The target was the MmcQ/YjbR family DNA-binding protein of Oenococcus oeni.

Target sequence: MDFEFKKEIIDFGKSLPNAKIYWRNDWQLLYFDLAGHFFALMTQKYLTFKNLPSTNLELREIYPFIIPGFHVNKKHWNSIVLDKAQGKISLIELQGLLKGSYKCVYNQLPKKTKLQFLSSSKKEPK

Starting antibody Fv, numbered sequentially along each chain: VH: EVQLVQSGAEVKKPGESLKISCKGSGYKPTDSTIGWVRQMPGKGLEWMGDIHIEFYIIYYSEKFKVQVTISADKSISTAYLQWSSLKASDTAMYYCAREDDTSDNYLDYWGQGTLVTVSS VL: DIVMTQTPLSLSVTPGQPASISCRSSQSLTDDGLGSSPHWYLQKPGQSPQLLIYENSNRFEGVPDRFSGSGSGTDFTLKISRVEAEDVGVYYCMQKAYARTTFGQGTKVEIK

A model of the two together, with the target as the first chain:
């Protein structure tokens, strides 16, 4: 059973400047790419986002379906267990988490890469 | 205190099935991922796959994906490694290990190992 | 998969002398700055592996300070400042990130 907002999450990810979403066969997941770095990972079972370590701890305390990032660094990444999140988290909240993750990854990019994005037709996220 | 206790050694014949266990204690199951590691006689360590005990999220190494089944019973904090039809080449020591639940995915605590011997 | 290559594969050390084990990854382990770091394990004869060093340079609880880890990018080193009889066994480096876990081949450390 697909998560209720799967299409909307993918569509929102695609709308972010310079983002590419593609299947990674070696990892068996959808890879949300910004300049060769993932800002989200999605399978049928979980959706993984980056955030500040303190925010990740707070989210785990608030939501029983948010756990330390599965197979990624557990300080900087959380995973949402999708079947447990079904009907319990809004699309607006998910889009906020996805955008926040994108910004975290963008801010860590080399200056050269950031300058290349400014020269393209796509805009930097707010 | 974190402990992982594995089921005892097994002597089997080719074609037989087998399910070995790893029971964990002393940590929060909601953050628990248990991995399986094979060590063939005289050889190094090979990661086979893992399972998140609470949510049954399973990953298999590509090498082992069709050779074994990983499962768990969260009510008794136990992970399992299972073969439907053993081969002589499955003769090895099998370890379970817990992934750290605070930072990176390193294996911080290990079970005592289960020796599986498959001979005709 | 990320290949972890250890050198040497075997090492004989006079008691009280230093030892150094190298681990090289086929890809940078600090790629996104938040990803994997190597971890080091010791398997003493007849025992389960035990964690020595996690996240490149941090000693696990109970590990003597004669063990240290260092390195970056693709090149990592475990050092034992003075090898003791209890340090005999096989040492493994390991990485576990991005849904892929790999061990090095192991380095057998013996006392001369």
């Amino acid at each position: 059973m697909d998560f209720e907002f799967k299409k909307e999450i993918i569509d929102f990810g695609k709308s972010l400047p310079n983002a590419k979403i593609y299947w990674r066969n070696d990892w068996q997941l959808l890879y949300f790419d910004l300049a060769g770095h993932f800002f989200a990972l999605m399978t049928q079972k979980y959706l993984t986002f980056k955030n500040l370590p303190s925010t990740n701890l707070e989210l785990r305390e608030i939501y029983p379906f948010i756990i330390p990032g599965f197979h990624v660094n557990k300080k900087h990444w959380n995973s949402i267990v999708l079947d447990k999140a079904q009907g319990k988290i809004s699309l607006i909240e998910l889009q906020g988490l996805l955008k926040g993750s994108y910004k975290c990854v963008y801010n860590q990019l080399p200056k050269k890469t950031k300058l290349q994005f400014l020269s393209s037709s796509k805009k930097e996220p707010k | 205190e974190v402990q992982l206790v594995q089921s005892g050694a097994e002597v089997k014949k080719p074609g037989e099935s087998l399910k070995i266990s790893c029971k964990g204690s002393g940590y929060k199951p909601t953050d628990s991922t248990i991995g399986w590691v094979r060590q063939m006689p005289g050889k190094g360590l090979e990661w086979m796959g893992d399972i998140h005990i609470e949510f049954y999220i399973i990953y298999y190494s590509e090498k082992f994906k069709v050779q074994v089944t990983i499962s768990a019973d969260k009510s008794i904090s136990t992970a399992y490694l299972q073969w439907s039809s053993l081969k002589a080449s499955d003769t090895a020591m099998y370890y379970c290990a817990r992934e750290d639940d605070t930072s990176d995915n390193y294996l911080d605590y290990w079970g005592q190992g289960t020796l599986v011997t498959v001979s005709s | 998969d990320i290949v972890m290559t250890q050198t040497p594969l075997s090492l004989s050390v006079t008691p009280g002398q230093p030892a150094s084990i190298s681990c090289r990854s086929s890809q940078s382990l600090t790629d996104d700055g938040l990803g994997s770091s190597p971890h080091w394990y010791l398997q003493k004869p007849g025992q389960s592996p035990q964690l020595l060093i996690y996240e490149n340079s941090n000693r696990f609880e109970g590990v003597p300070d004669r063990f240290s880890g260092s390195g970056s990018g693709t090149d990592f080193t475990l050092k034992i400042s003075r090898v003791e009889a209890e340090d005999v066994g096989v040492y493994y480096c390991m990485q576990k990130a991005y849904a892929r876990t790999t061990f090095g081949q192991g380095t057998k450390v013996e006392i001369k």

Every structure and binding effect described here was predicted by computation, not measured.

## Mutant 1: VH N105E

VH N105E was predicted to be a strongly affinity-reducing change. In CDR-H3, Asn105 had rested against target His71 and hydrogen-bonded to target Lys74 and the Val72 backbone. The mutant could not be placed reliably on the target, so a poor fit of the longer side chain was only an inference. The starting design remained the parent sequence.

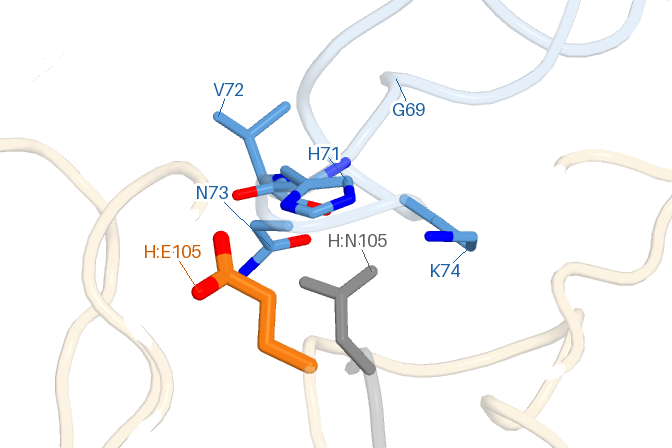
VH N105E near target His71, Val72 and Lys74, with the old side chain gray, the new one orange and target residues blue. In every panel, a dashed line is a polar contact in that particular model; only those that persist from model to model count as bonds in the text.

## Mutant 2: VH S103D/N105D

Modelled binding after VH S103D/N105D moved neither clearly up nor down, and the parent sequence stayed. VH Asp103 kept the backbone hydrogen bond to target Lys74 but lost contact with Lys75. VH Asp105 bonded to the target backbone at His71 and Val72 and formed a salt bridge with Lys74. This suggested that glutamate's length, more than its charge, had been the problem.

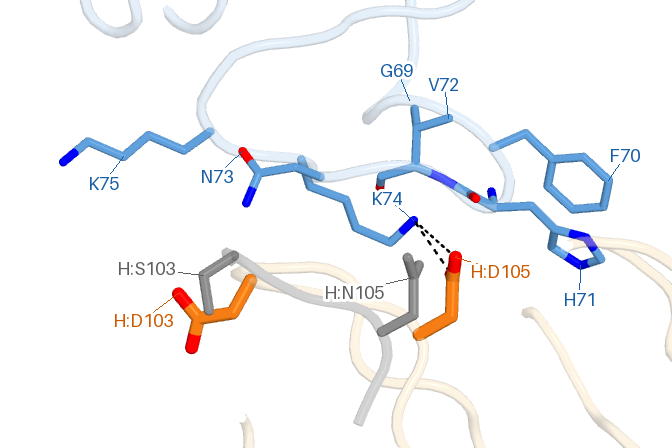
VH S103D/N105D beside the target stretch from Gly69 to Lys75.

## Mutant 3: VH D104L/VL L34Y

Next to the parent sequence, VH D104L/VL L34Y was predicted to bind worse, and it was dropped. Both original residues had only grazed the target, whereas VH Leu104 met target Asn73 and VL Tyr34 met target Trp27 and Phe38. Meanwhile, VL Arg100 traded its salt bridge with target Asp26 for a hydrogen bond to that residue's backbone. Neither substitution could be blamed alone.

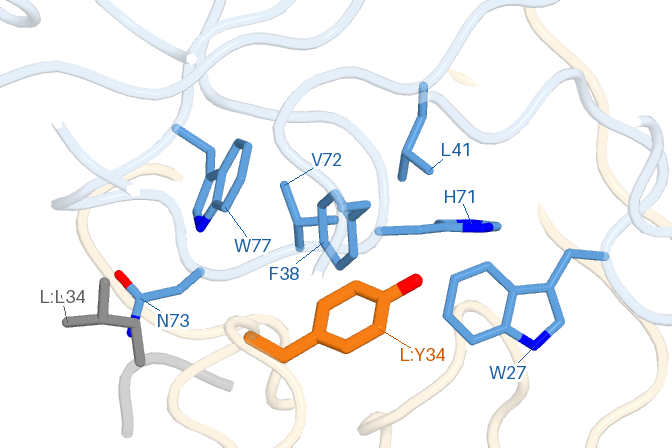
VL L34Y near target Trp27, Phe38 and Asn73, with the old binder superimposed on the new pose.

## Mutant 4: VL Y98D

Carrying VL Y98D, the binder was impaired in predicted binding, so the parent sequence stood. Both side chains at this CDR-L3 position touched target Trp27, but a small, charged aspartate probably suited the indole ring less well. The salt bridge from VL Arg100 to target Asp26 also disappeared.

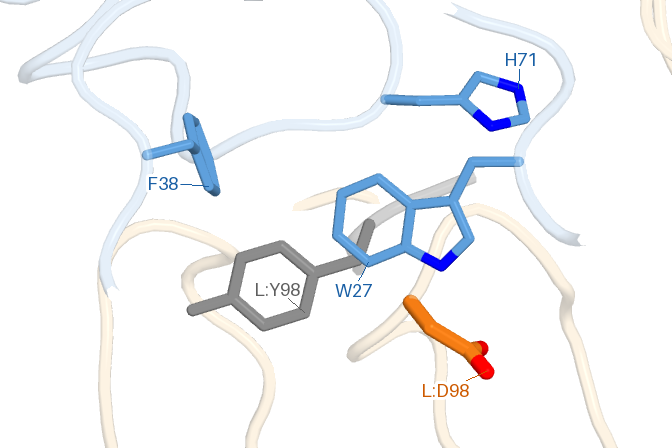
VL Y98D with target Trp27, Phe38 and His71.

## Mutant 5: VH D50E/VL Y98R

The VH D50E/VL Y98R mutant was computed to bind far less tightly than the parent sequence and was discarded. VH Asp50 had hydrogen-bonded to target His71, and VL Tyr98 had lain against target Trp27. No dependable structure emerged to show whether the longer acid, the new positive charge or both were responsible.

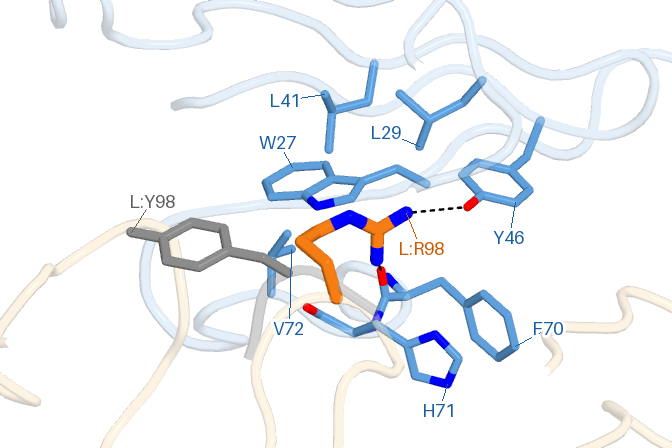
VL Y98R among target Trp27, Leu29, Leu41 and His71.

## Mutant 6: VH S103W/VL D32S

The complex bearing VH S103W/VL D32S was expected to be much looser, and the parent sequence was retained. VH Trp103 kept the backbone bond to target Lys74 and added one to Lys75. In CDR-L1, Ser32 lost only the aspartate's glancing contacts with target His37 and Phe38. These contacts did not explain so large a loss.

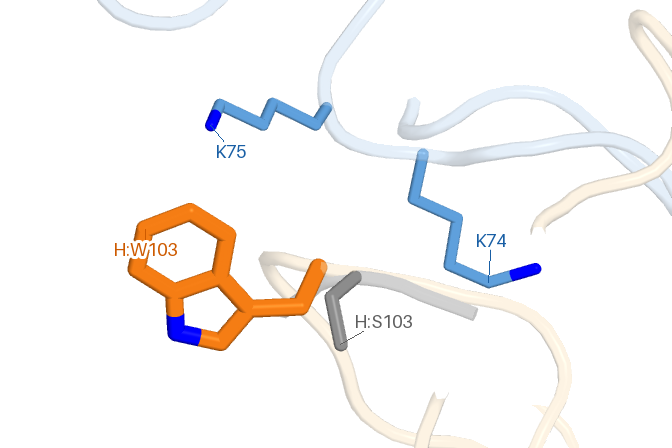
VH S103W beside target Lys74 and Lys75.

## Mutant 7: VH F55Y/VL G33D

VH F55Y/VL G33D was predicted to be an affinity-enhancing change, and this mutant became the parent sequence. VL Gly33 had made no lasting contact. Its replacement formed a salt bridge with target Lys50, lay against Phe38 and Trp77, hydrogen-bonded to Trp77 and paired backbones with Asn73. In CDR-H2, Tyr55 still touched target Ile67 and Val81 but no longer Lys84.

The new CDR-L1 network plausibly outweighed the hydrogen bonds lost at VH Asp50 and Ser103, although neither substitution was tested alone.

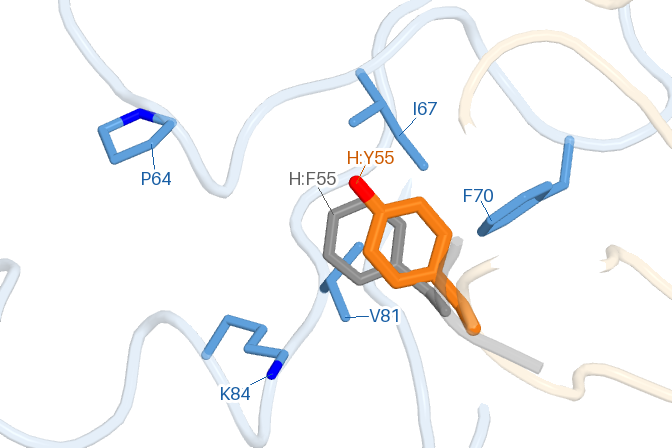
VH F55Y near target Ile67, Val81 and Lys84.

## Mutant 8: VH I57L/VL Y98F

Per the model, binding after VH I57L/VL Y98F stayed about level with the parent sequence, and the pair was not adopted. VH Leu57 retained contact with target Tyr46 and Phe70 but not Lys45. VL Phe98 preserved the tyrosine's packing without its hydrogen bond to target Tyr46. Elsewhere, VH Asp50 regained its bond to target His71 while VH His52 left target Phe70, so gains and losses may have cancelled.

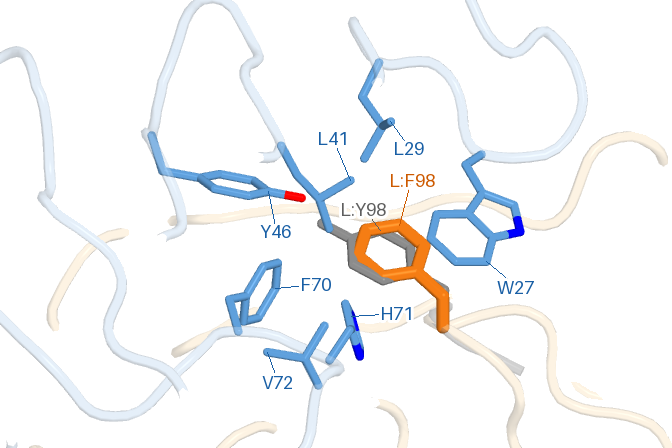
VL Y98F with target Trp27, Tyr46, Phe70 and His71.

## Mutant 9: VH E99F

Compared with the parent sequence, VH E99F was predicted to bind better and was carried forward. In CDR-H3, Glu99 had scarcely reached target His71 and Lys74, whereas Phe99 settled against His71. Hydrogen bonds also appeared from VH Asp50 to target His71, and from VH Tyr55 and Thr102 to the target backbone at Pro64 and Lys74, respectively. An aromatic ring probably offered the histidine a better packing surface than the acid had.

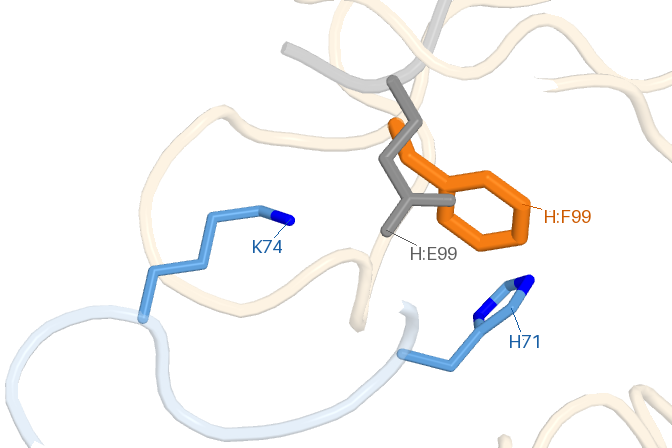
VH E99F beside target His71 and Lys74.

## Mutant 10: VH I57Y

With VH I57Y, the binder was impaired in computed binding, and the substitution was rejected. VH Tyr57 kept the isoleucine's contacts with target Tyr46 and Phe70 and added Val81, but VH Tyr55 lost its bond to the target Pro64 backbone. The bulkier ring may have disturbed its CDR-H2 neighbour.

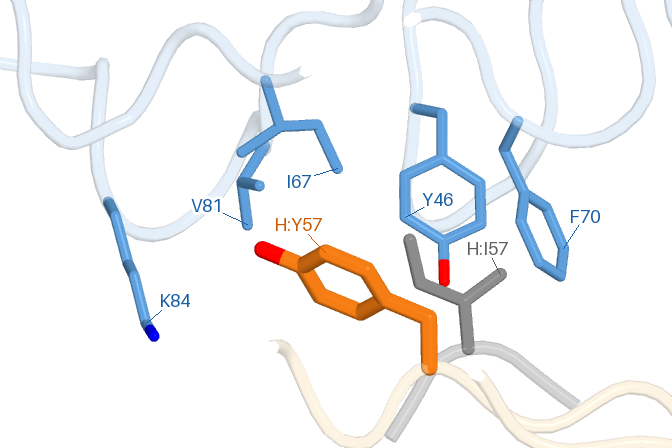
VH I57Y near target Tyr46, Phe70 and Val81.

## Mutant 11: VL Y98F

The VL Y98F mutant was modelled as binding more tightly than the parent sequence and replaced it. The ring stayed against target Trp27, Leu29, Leu41, His71 and Val72, giving up hydrogen bonds to Tyr46 and the Phe70 backbone. Burying a hydroxyl in this largely nonpolar pocket may have cost more than those bonds repaid. The neutral result in mutant 8 could have reflected the accompanying VH I57L or the absence of VH Phe99.

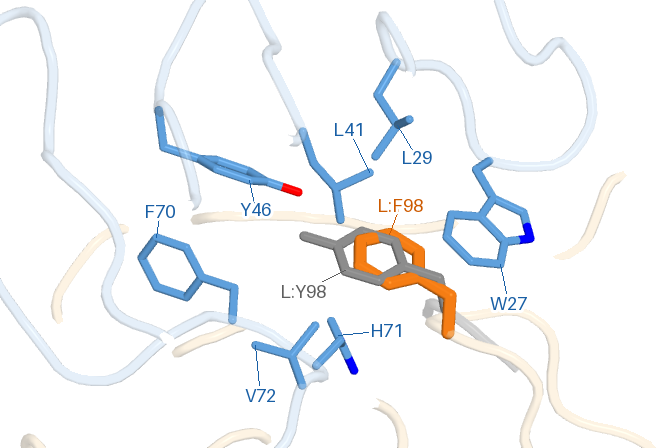
VL Y98F among target Trp27, Leu29, Leu41, Tyr46 and Val72.

## Mutant 12: VH D50L

The complex bearing VH D50L was expected to be far looser than with the parent sequence, which was kept. Leucine replaced the hydrogen bond from this CDR-H2 position to target His71 with nonpolar contact, and VH Tyr59 lost touch with the same histidine. The closely surrounded imidazole probably needed a polar partner here.

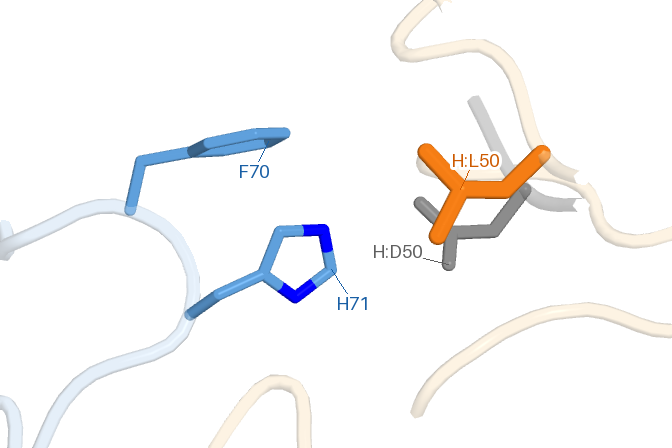
VH D50L beside target Phe70 and His71.

## Mutant 13: VH Y55W

VH Y55W was predicted to be a roughly affinity-neutral change and was not retained. Tryptophan touched target Ile67, Phe70, Val81 and Lys84, just as tyrosine had in the parent sequence, suggesting that one ring already covered this patch.

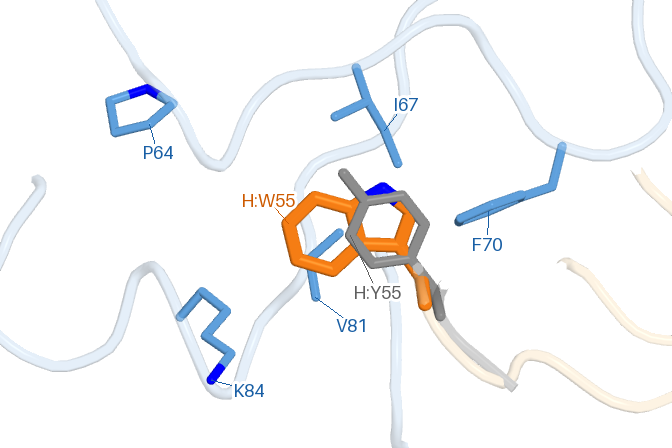
VH Y55W with target Ile67, Phe70, Val81 and Lys84.

## Mutant 14: VL L34T

In the model, binding after VL L34T moved neither appreciably up nor down, leaving the parent sequence in place. Threonine preserved leucine's contacts with target Trp27 and Phe38, so this position appeared to tolerate a smaller, more polar residue.

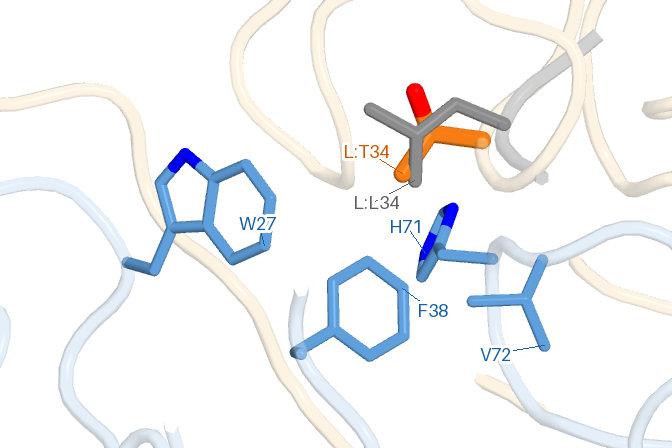
VL L34T beside target Trp27 and Phe38.

## What the predictions favored

The best design was mutant 11, which carried VH F55Y/E99F and VL G33D/Y98F. Its interface was modelled with confidence, and it was predicted to bind far better than the starting Fv.

Final sequence: VH: EVQLVQSGAEVKKPGESLKISCKGSGYKPTDSTIGWVRQMPGKGLEWMGDIHIEYYIIYYSEKFKVQVTISADKSISTAYLQWSSLKASDTAMYYCARFDDTSDNYLDYWGQGTLVTVSS VL: DIVMTQTPLSLSVTPGQPASISCRSSQSLTDDDLGSSPHWYLQKPGQSPQLLIYENSNRFEGVPDRFSGSGSGTDFTLKISRVEAEDVGVYYCMQKAFARTTFGQGTKVEIK

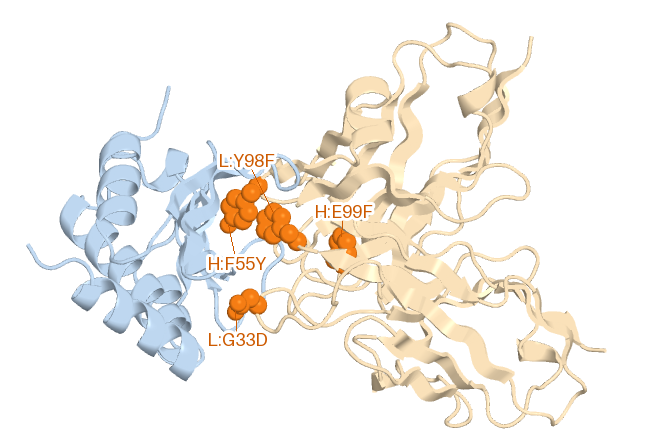
The final complex, with the target pale blue, the binder pale orange and side chains that differ from the start as orange spheres.

The predictions favored surrounding target His71 with a short hydrogen-bonding acid at VH 50 and phenylalanines at VH 99 and VL 98, the latter also filling the pocket at target Trp27, Leu29 and Leu41. Aspartate at VL 33, facing target Lys50 and Trp77, was favored jointly with tyrosine at VH 55, over target Ile67 and Val81. An aliphatic residue suited VH 57, while VH Thr102 and Asp104 held target Lys74 through a backbone bond and a salt bridge.

The predictions disfavored leucine at VH 50, tyrosine at VH 57, glutamate at VH 105 and charge at VL 98, although arginine there was tested only in a pair. Added bulk or extra contacts did not by themselves ensure tighter predicted binding.